An arginine supplies the only positively charged side chain in this site on a Knr4/Smi1-like domain-containing protein from Corynebacterium, a surface made mostly of loops rich in leucine, proline, alanine and glycine. The binder is a nanobody, and all structures and binding effects described here come from computation rather than experiment.

Target sequence: MTIMNEIPEWLTLVSVEAGKRLGLPGPLVFPPELVTLAVEGIELIELEPSWTSDFPLPEFGFLAADMVDFYDDYEFSEWIPGAWPLALDGGGGFFCLDLRAANADGEIPVVWVHASNLGWGDDEAVRVAASLADLLSPSK

Starting nanobody: QVQLVETGGGLVQPGGSLRLSCTASGFTFSVYAMTWYRQAPGKQRELVAVINFDGSYTNYTDSVRGRFTISRDNTKNMVYLQMNSLKPEDTAVYYCNVLGGNSWGQGTQVTVSS

In silico complex, binder last:
Amino acid sequence: MTIMNEIPEWLTLVSVEAGKRLGLPGPLVFPPELVTLAVEGIELIELEPSWTSDFPLPEFGFLAADMVDFYDDYEFSEWIPGAWPLALDGGGGFFCLDLRAANADGEIPVVWVHASNLGWGDDEAVRVAASLADLLSPSK
Amino acid sequence: QVQLVETGGGLVQPGGSLRLSCTASGFTFSVYAMTWYRQAPGKQRELVAVINFDGSYTNYTDSVRGRFTISRDNTKNMVYLQMNSLKPEDTAVYYCNVLGGNSWGQGTQVTVSS
Repeated sequence: MTIMNEIPEWLTLVSVEAGKRLGLPGPLVFPPELVTLAVEGIELIELEPSWTSDFPLPEFGFLAADMVDFYDDYEFSEWIPGAWPLALDGGGGFFCLDLRAANADGEIPVVWVHASNLGWGDDEAVRVAASLADLLSPSK
Repeated sequence: QVQLVETGGGLVQPGGSLRLSCTASGFTFSVYAMTWYRQAPGKQRELVAVINFDGSYTNYTDSVRGRFTISRDNTKNMVYLQMNSLKPEDTAVYYCNVLGGNSWGQGTQVTVSS
């Protein structure tokens, strides 16, 4: 039996607005783990450090309803097309969905990119997890 | 106006082959990963294959691995599914979609029957 609070209206709106910005056939379907954060009102998660030594102890500072504003304000459509920002890392970086790629199960990978260096180049966005579930779970 | 249109389905005998096509319009096709799904009667829609935006990575559900091949032609906004060695259990309506999408076309019926 699924135990579930009511889905917030802001998430439905963001899903529709993301689809429009990304030019998708319809709303963006967020991973279930993001829906859970929205339903439970979780704003901050401390991530297990599984990254290179270049990243201090990472945070997942969920943007929630502000995702659309950050997408627009940082001009994601111009600088890093196909990415959708989910969270800030507490140190000036974004965690983003990478809609250019999928894992074997059709899940959307997560990349990290510094807000001052948006792009898909070799020293810009970095794949950090095969899915949001992988990013948010304690160690693999 | 964003649309995905599937074609190429039909009736074939076991062991036969079909090539499905997906025509995309109304969005920047070459930016996104694409998927094929299928739905058999009375079952949930299931992932069949995925392909990255540039074709550099593909993957398949276990039941079709080695028999099906996904490909894309970004100059024509097309995604393909080559289906070989078809089995009765491959009978389903097949759908293409963009990764993360929740808008489905009519699909194309594949029926594998002796």

Numbering runs sequentially along each chain, without an antibody scheme. Every mutation is in the binder, and each variant is compared with the parent sequence, the best design up to that point.

Leu99→Phe changes a CDR3 residue that sits among target Leu99, Ala101, Ala102 and Ile108. The variant ranks far lower and cannot be placed reliably on the target. The ring may be too bulky for this nonpolar recess.

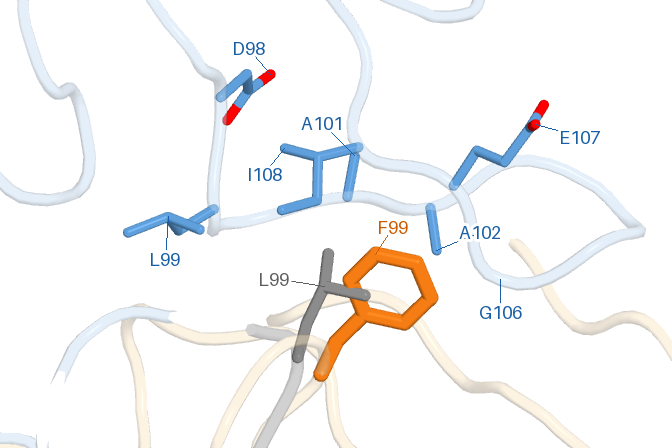
Leu99→Phe overlaid on the parent pose, with the old side chain gray, the new one orange, and target residues including Leu99, Ala102 and Ile108 blue. These views use one predicted model apiece and draw its polar contacts as dashes; the discussion ignores those that don't recur across predictions.

Phe53→Glu replaces a CDR2 residue that lies against target Arg100 and shares a backbone hydrogen bond with it. The mutation is computed to be strongly unfavorable, leaving no dependable binding geometry. An opposite charge apparently cannot substitute for a ring against this arginine.

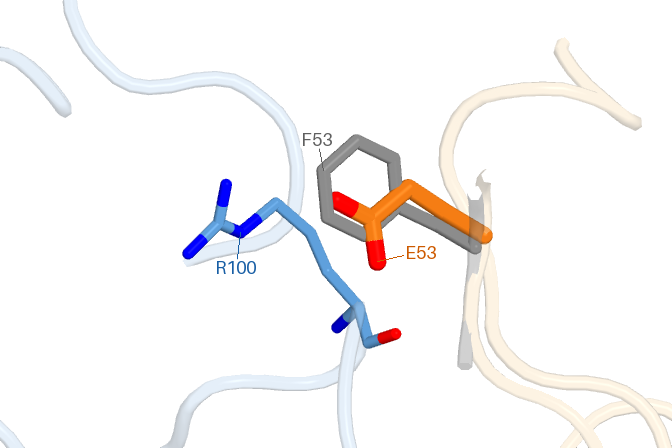
Phe53→Glu beside target Arg100.

Phe53→Ile exchanges the same ring at target Arg100 for a branched aliphatic group. By the model, this variant is much less likely to bind. Its placement is uncertain, but the result suggests that hydrophobicity alone is insufficient here.

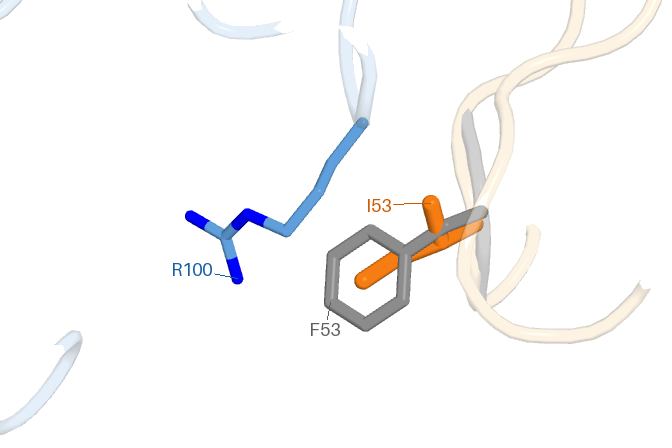
Phe53→Ile overlaid on the parent pose at target Arg100.

Thr28→Asn, Gly100→Ala and Ser103→Asn come together. Thr28 in CDR1 has no steady partner, while in CDR3 Gly100 pairs backbones with target Val29 and Ser103 touches target Pro25. The variant ranks higher and becomes the parent sequence. Ala100 keeps the pairing, binder Asn103 adds a hydrogen bond to the Pro25 backbone, and Asn28 remains unengaged. Binder Tyr57 now reaches target Asn103 and Ala104, and binder Leu99 trades target Leu99 for Gly106. The added hydrogen bonding may help, though no single mutation can be credited.

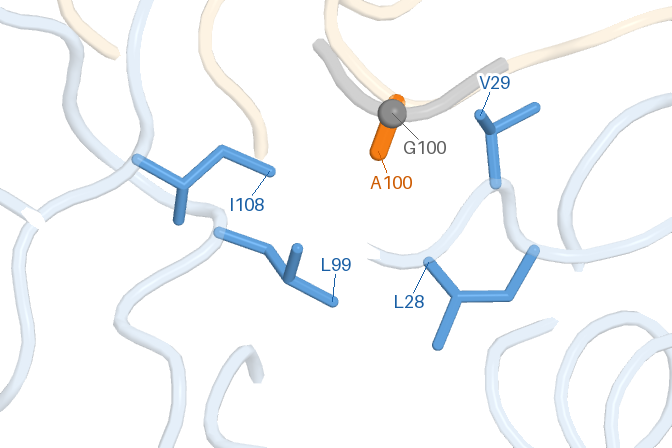
Gly100→Ala among target Leu28, Val29, Leu99 and Ile108.

In CDR2, Val50→Pro alters a contact with target Ala102, and Tyr57→Leu replaces a residue that touches target Asn103 and hydrogen-bonds to the Ala104 backbone. The pair ranks about level with the parent sequence and is not kept. Pro50 still meets Ala102, whereas Leu57 disengages, so the tyrosine's contacts seem dispensable in this setting.

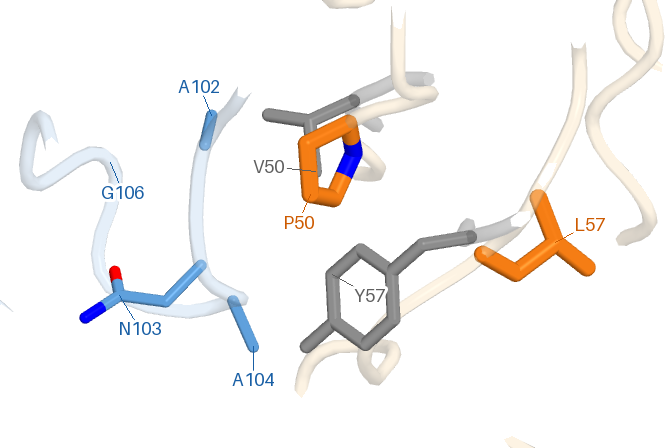
Val50→Pro and Tyr57→Leu near target Ala102, Asn103 and Ala104.

Tyr32→Thr is paired with Leu99→Phe. Tyr32 in CDR1 rests on target Leu22, Leu24 and Leu99 and hydrogen-bonds to the Leu22 backbone; binder Leu99 touches target Ala102, Gly106 and Ile108. The combination is expected to reduce affinity sharply, and no reliable complex emerges. Phe99 is already damaging alone, so the threonine's effect is unresolved.

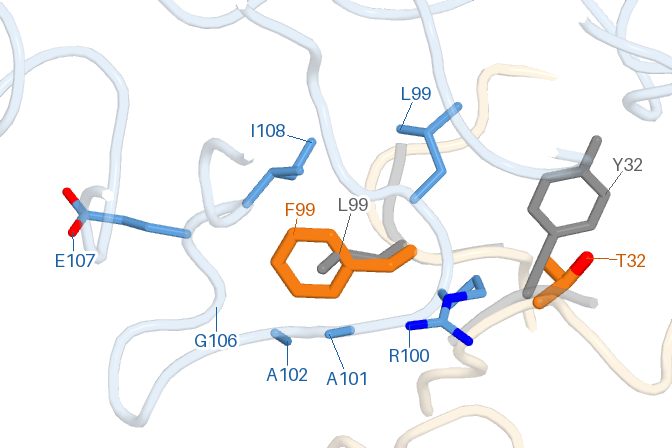
Leu99→Phe and Tyr32→Thr overlaid on the parent pose near target Leu99, Ala102 and Ile108.

Asn52→Phe and Leu99→Tyr put rings at two positions facing the same target loop. Asn52 in CDR2 touches target Ala101 and hydrogen-bonds to the backbone of Ala102, which the binder's leucine also contacts. This variant ranks far worse. It has no well-defined docking, and crowding by either ring is a plausible cause.

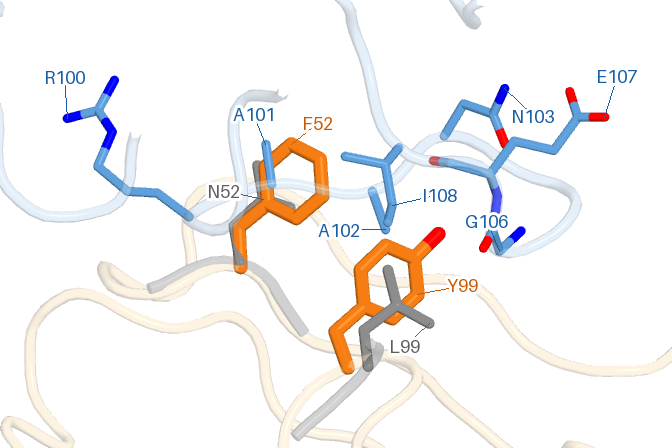
Leu99→Tyr and Asn52→Phe overlaid on the parent pose near target Ala101, Ala102 and Ile108.

Val31→Ile enlarges a CDR1 residue that only grazes target Pro81, Gly82, Leu99 and Arg100, while Val98→Ala trims a CDR3 residue lying on target Leu24 and Pro25. Together they are computed to be favorable, and both are carried forward. Ile31 settles against Pro81, and Ala98 retains only Pro25. Binder Asn102 and Asn103 now bond to the Pro25 backbone through their own backbones, and Asn102 also touches target Pro27. The gain could reflect longer reach in CDR1, closer seating of CDR3, or both.

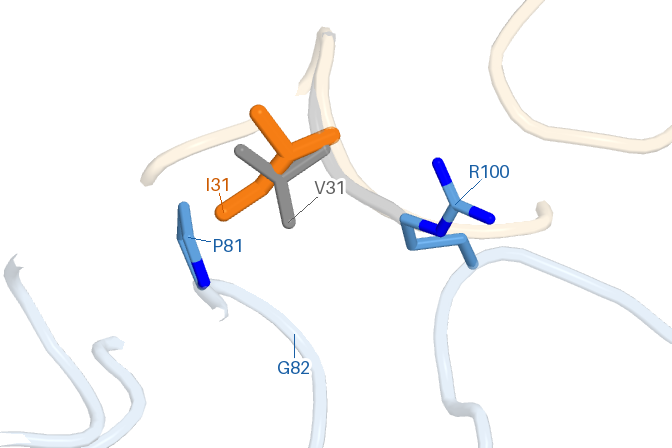
Val31→Ile beside target Pro81, Gly82 and Arg100.

Val50→Ile, Phe53→Met and Tyr57→Ala rework CDR2, where the valine meets target Ala102, the phenylalanine target Arg100, and the tyrosine target Ala102 and Asn103. The result ranks much lower. Ile50 and Met53 preserve their contacts, but Ala57 has no steady partner, and the unchanged binder Asn52 loses its hold on target Ala101 and Ala102. The mutations may jointly loosen the loop's fit.

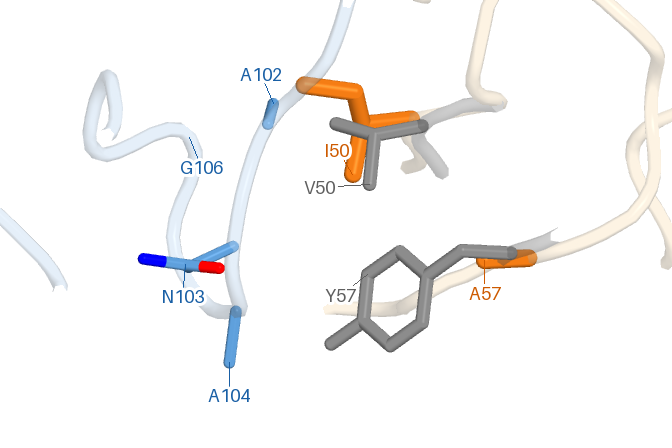
Val50→Ile and Tyr57→Ala near target Ala102, Asn103 and Ala104.

Phe53→Tyr adds a hydroxyl to the ring lying on target Arg100. Predicted affinity is essentially unchanged, and the parent sequence stays. Tyrosine keeps both the packing and the backbone hydrogen bond. Set beside glutamate and isoleucine, it suggests that what matters is a flat aromatic face, a common partner for arginine.

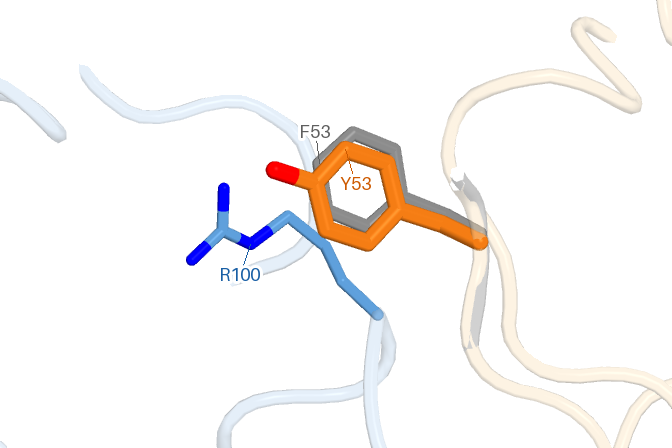
Phe53→Tyr beside target Arg100.

Phe53→Ala, Leu99→Tyr and Asn102→Asp alter, respectively, the contacts with target Arg100, with the recess at target Ile108, and with target Pro25, Pro27 and Val29. The model makes binding far less likely and finds no trustworthy arrangement. Losing one ring and adding the other both resemble earlier unfavorable mutations, which leaves the aspartate's role unknown.

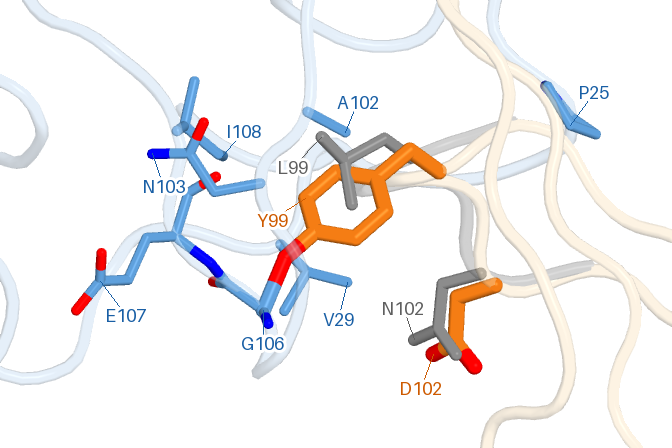
Leu99→Tyr and Asn102→Asp with target Pro25, Val29, Ala102 and Ile108.

Asn103→Tyr replaces a CDR3 residue that rests on target Pro25 and bonds to its backbone. The variant ranks worse. Tyr103 still touches the proline but lacks the hydrogen bond, and binder Ala98 and Asn102 lose their links to it as well. The larger side chain probably displaces this stretch of CDR3, at a cost that a new contact between binder Phe27 and target Leu24 does not repay.

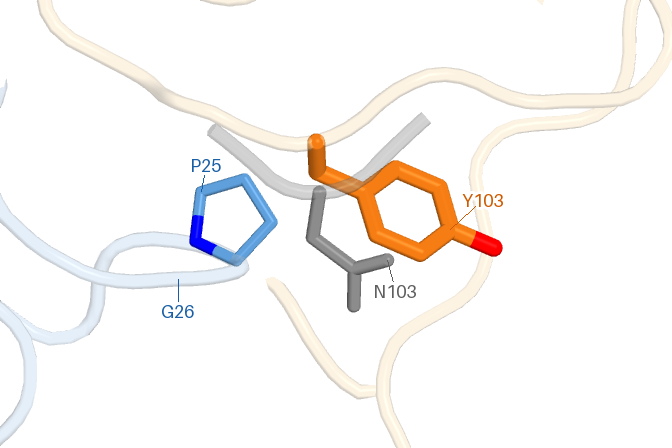
Asn103→Tyr beside target Pro25 and Gly26.

Leu99→Lys introduces a charge where the binder's leucine meets target Ala102, Gly106 and Ile108. It is expected to reduce affinity. Lysine keeps Gly106 and Ile108 and hydrogen-bonds to the Gly106 backbone, but gives up Ala102. Its flexible chain seems to fit more easily than a ring, although partly burying a charge may cost more than the bond returns.

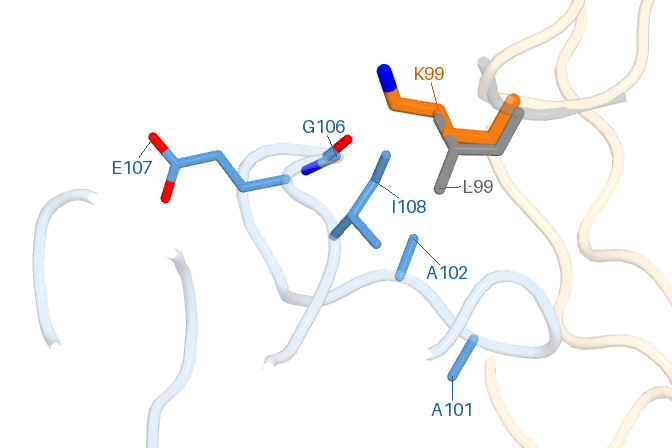
Leu99→Lys among target Ala102, Gly106 and Ile108.

Ala100→Leu enlarges the CDR3 residue whose backbone pairs with target Val29. This is computed to be highly unfavorable. The pairing survives, and leucine even adds contacts with target Leu28, Val29, Leu99 and Ile108. However, binder Ala33 loses a backbone hydrogen bond to target Arg100, and binder Asn102 leaves target Pro27. The extra bulk may wedge the neighboring surfaces apart.

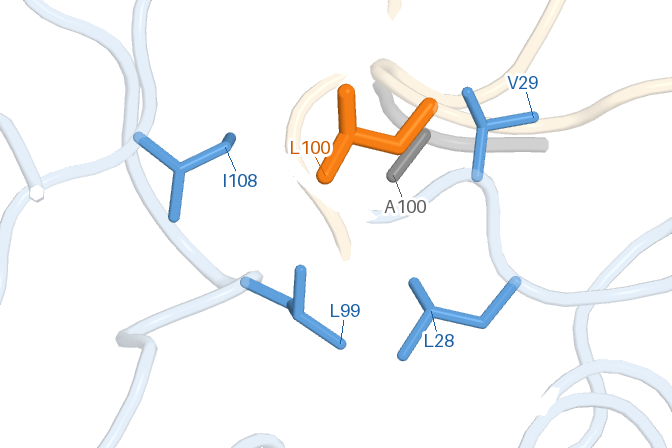
Ala100→Leu among target Leu28, Val29, Leu99 and Ile108.

Asn102→Leu removes an amide lying against target Pro27 and Val29, on a residue whose backbone bonds to target Pro25. The variant ranks better and takes over as the parent sequence. Leu102 keeps only the Val29 contact, and binder Asn103 also loses its backbone pairing with Pro25. Elsewhere, binder Phe27 and Ala100 gain target Leu24, and binder Asn28 reaches target Gly23. A nonpolar partner for the valine, with closer packing nearby, plausibly outweighs the lost hydrogen bonds.

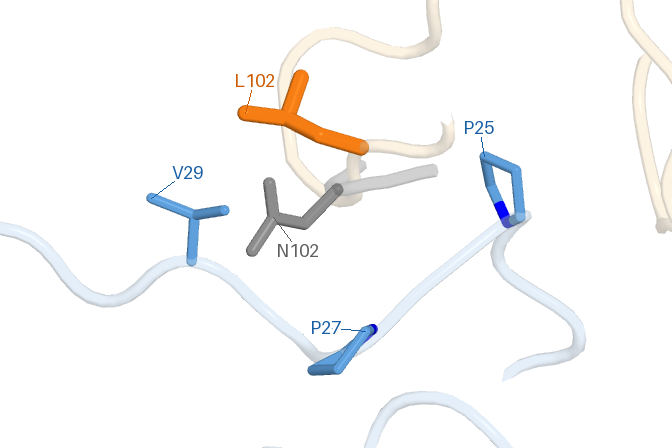
Asn102→Leu near target Pro25, Pro27 and Val29.

Tyr32→His, Val50→Ile and Leu99→Gly span all three CDRs. The tyrosine contacts target Leu22, Leu24, Gly82 and Leu99, the valine target Ala102, and the leucine target Ala102, Gly106 and Ile108. A large drop in affinity is predicted, with no credible placement. Loss of nonpolar surface at binder positions 32 and 99 is a likely reason, though the effects cannot be separated.

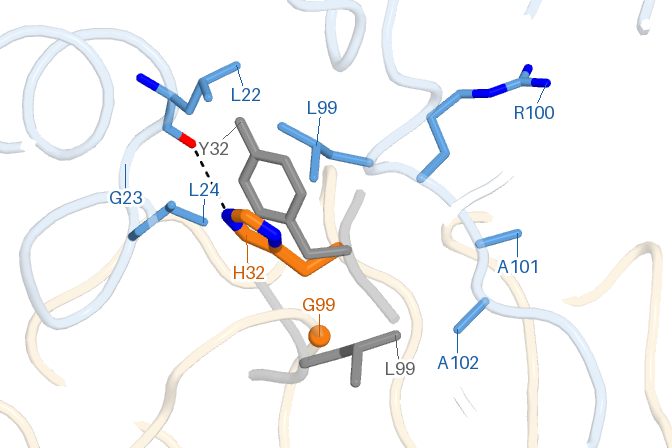
Tyr32→His and Leu99→Gly with target Leu22, Leu24, Leu99 and Ala102.

Val50→Phe and Asn52→Gln enlarge two CDR2 residues, one touching target Ala102 and the other bonded to its backbone while resting on target Ala101. The pair ranks far lower, and its orientation on the target is unresolved. There may be too little room for the ring, or the longer amide may miss the hydrogen bond.

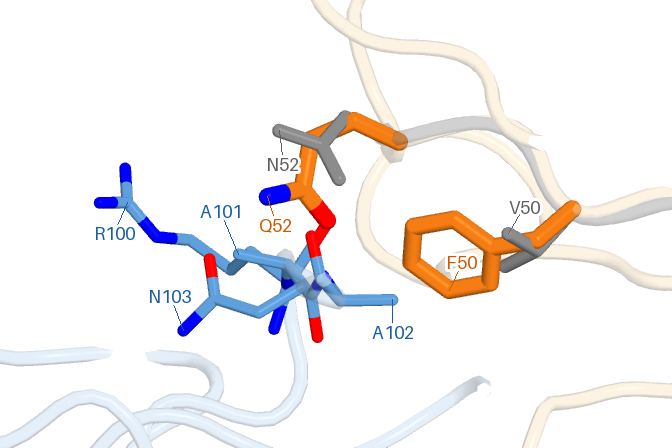
Asn52→Gln and Val50→Phe overlaid on the parent pose near target Ala101 and Ala102.

Ile31→Met lengthens the CDR1 side chain that meets target Pro81. The effect is computed to be neutral, so isoleucine stays. Methionine reaches target Gly82 as well as Pro81, and either nonpolar chain appears adequate here.

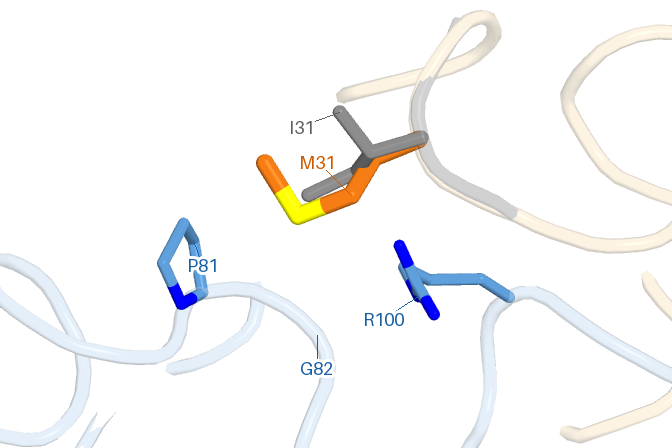
Ile31→Met beside target Pro81, Gly82 and Arg100.

The best design overall carries Thr28→Asn, Val31→Ile, Val98→Ala, Gly100→Ala, Asn102→Leu and Ser103→Asn. It ranks far higher than the starting nanobody, and its interface is predicted with confidence.

Final sequence: QVQLVETGGGLVQPGGSLRLSCTASGFNFSIYAMTWYRQAPGKQRELVAVINFDGSYTNYTDSVRGRFTISRDNTKNMVYLQMNSLKPEDTAVYYCNALAGLNWGQGTQVTVSS

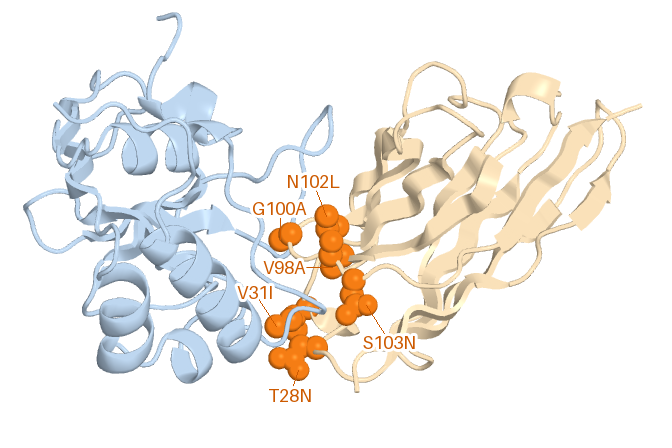
The whole final complex, with the target pale blue, the binder pale orange, and side chains that differ from the start as orange spheres.

The predictions favor a binder that pairs with the backbone of the target's loops and surrounds those bonds with closely fitting, mostly nonpolar side chains. Binder Ala33 pairs with target Leu99 and Arg100, binder Phe53 with target Arg100, and binder Ala100 with target Val29. The clearest preferences in the binder are phenylalanine or tyrosine at 53, leucine at 99 and 102, a small residue at 100, and asparagine over tyrosine at 103. Position 31 accepts isoleucine or methionine against target Pro81. Binder Tyr32 and Asn52 both hydrogen-bond to the target backbone and look worth keeping, although they are only changed in combinations.

The predictions weigh against glutamate or isoleucine at binder position 53, a ring or a positive charge at 99, and added bulk at 100 or 103, where enlarging one side chain appears to cost its neighbors their fit.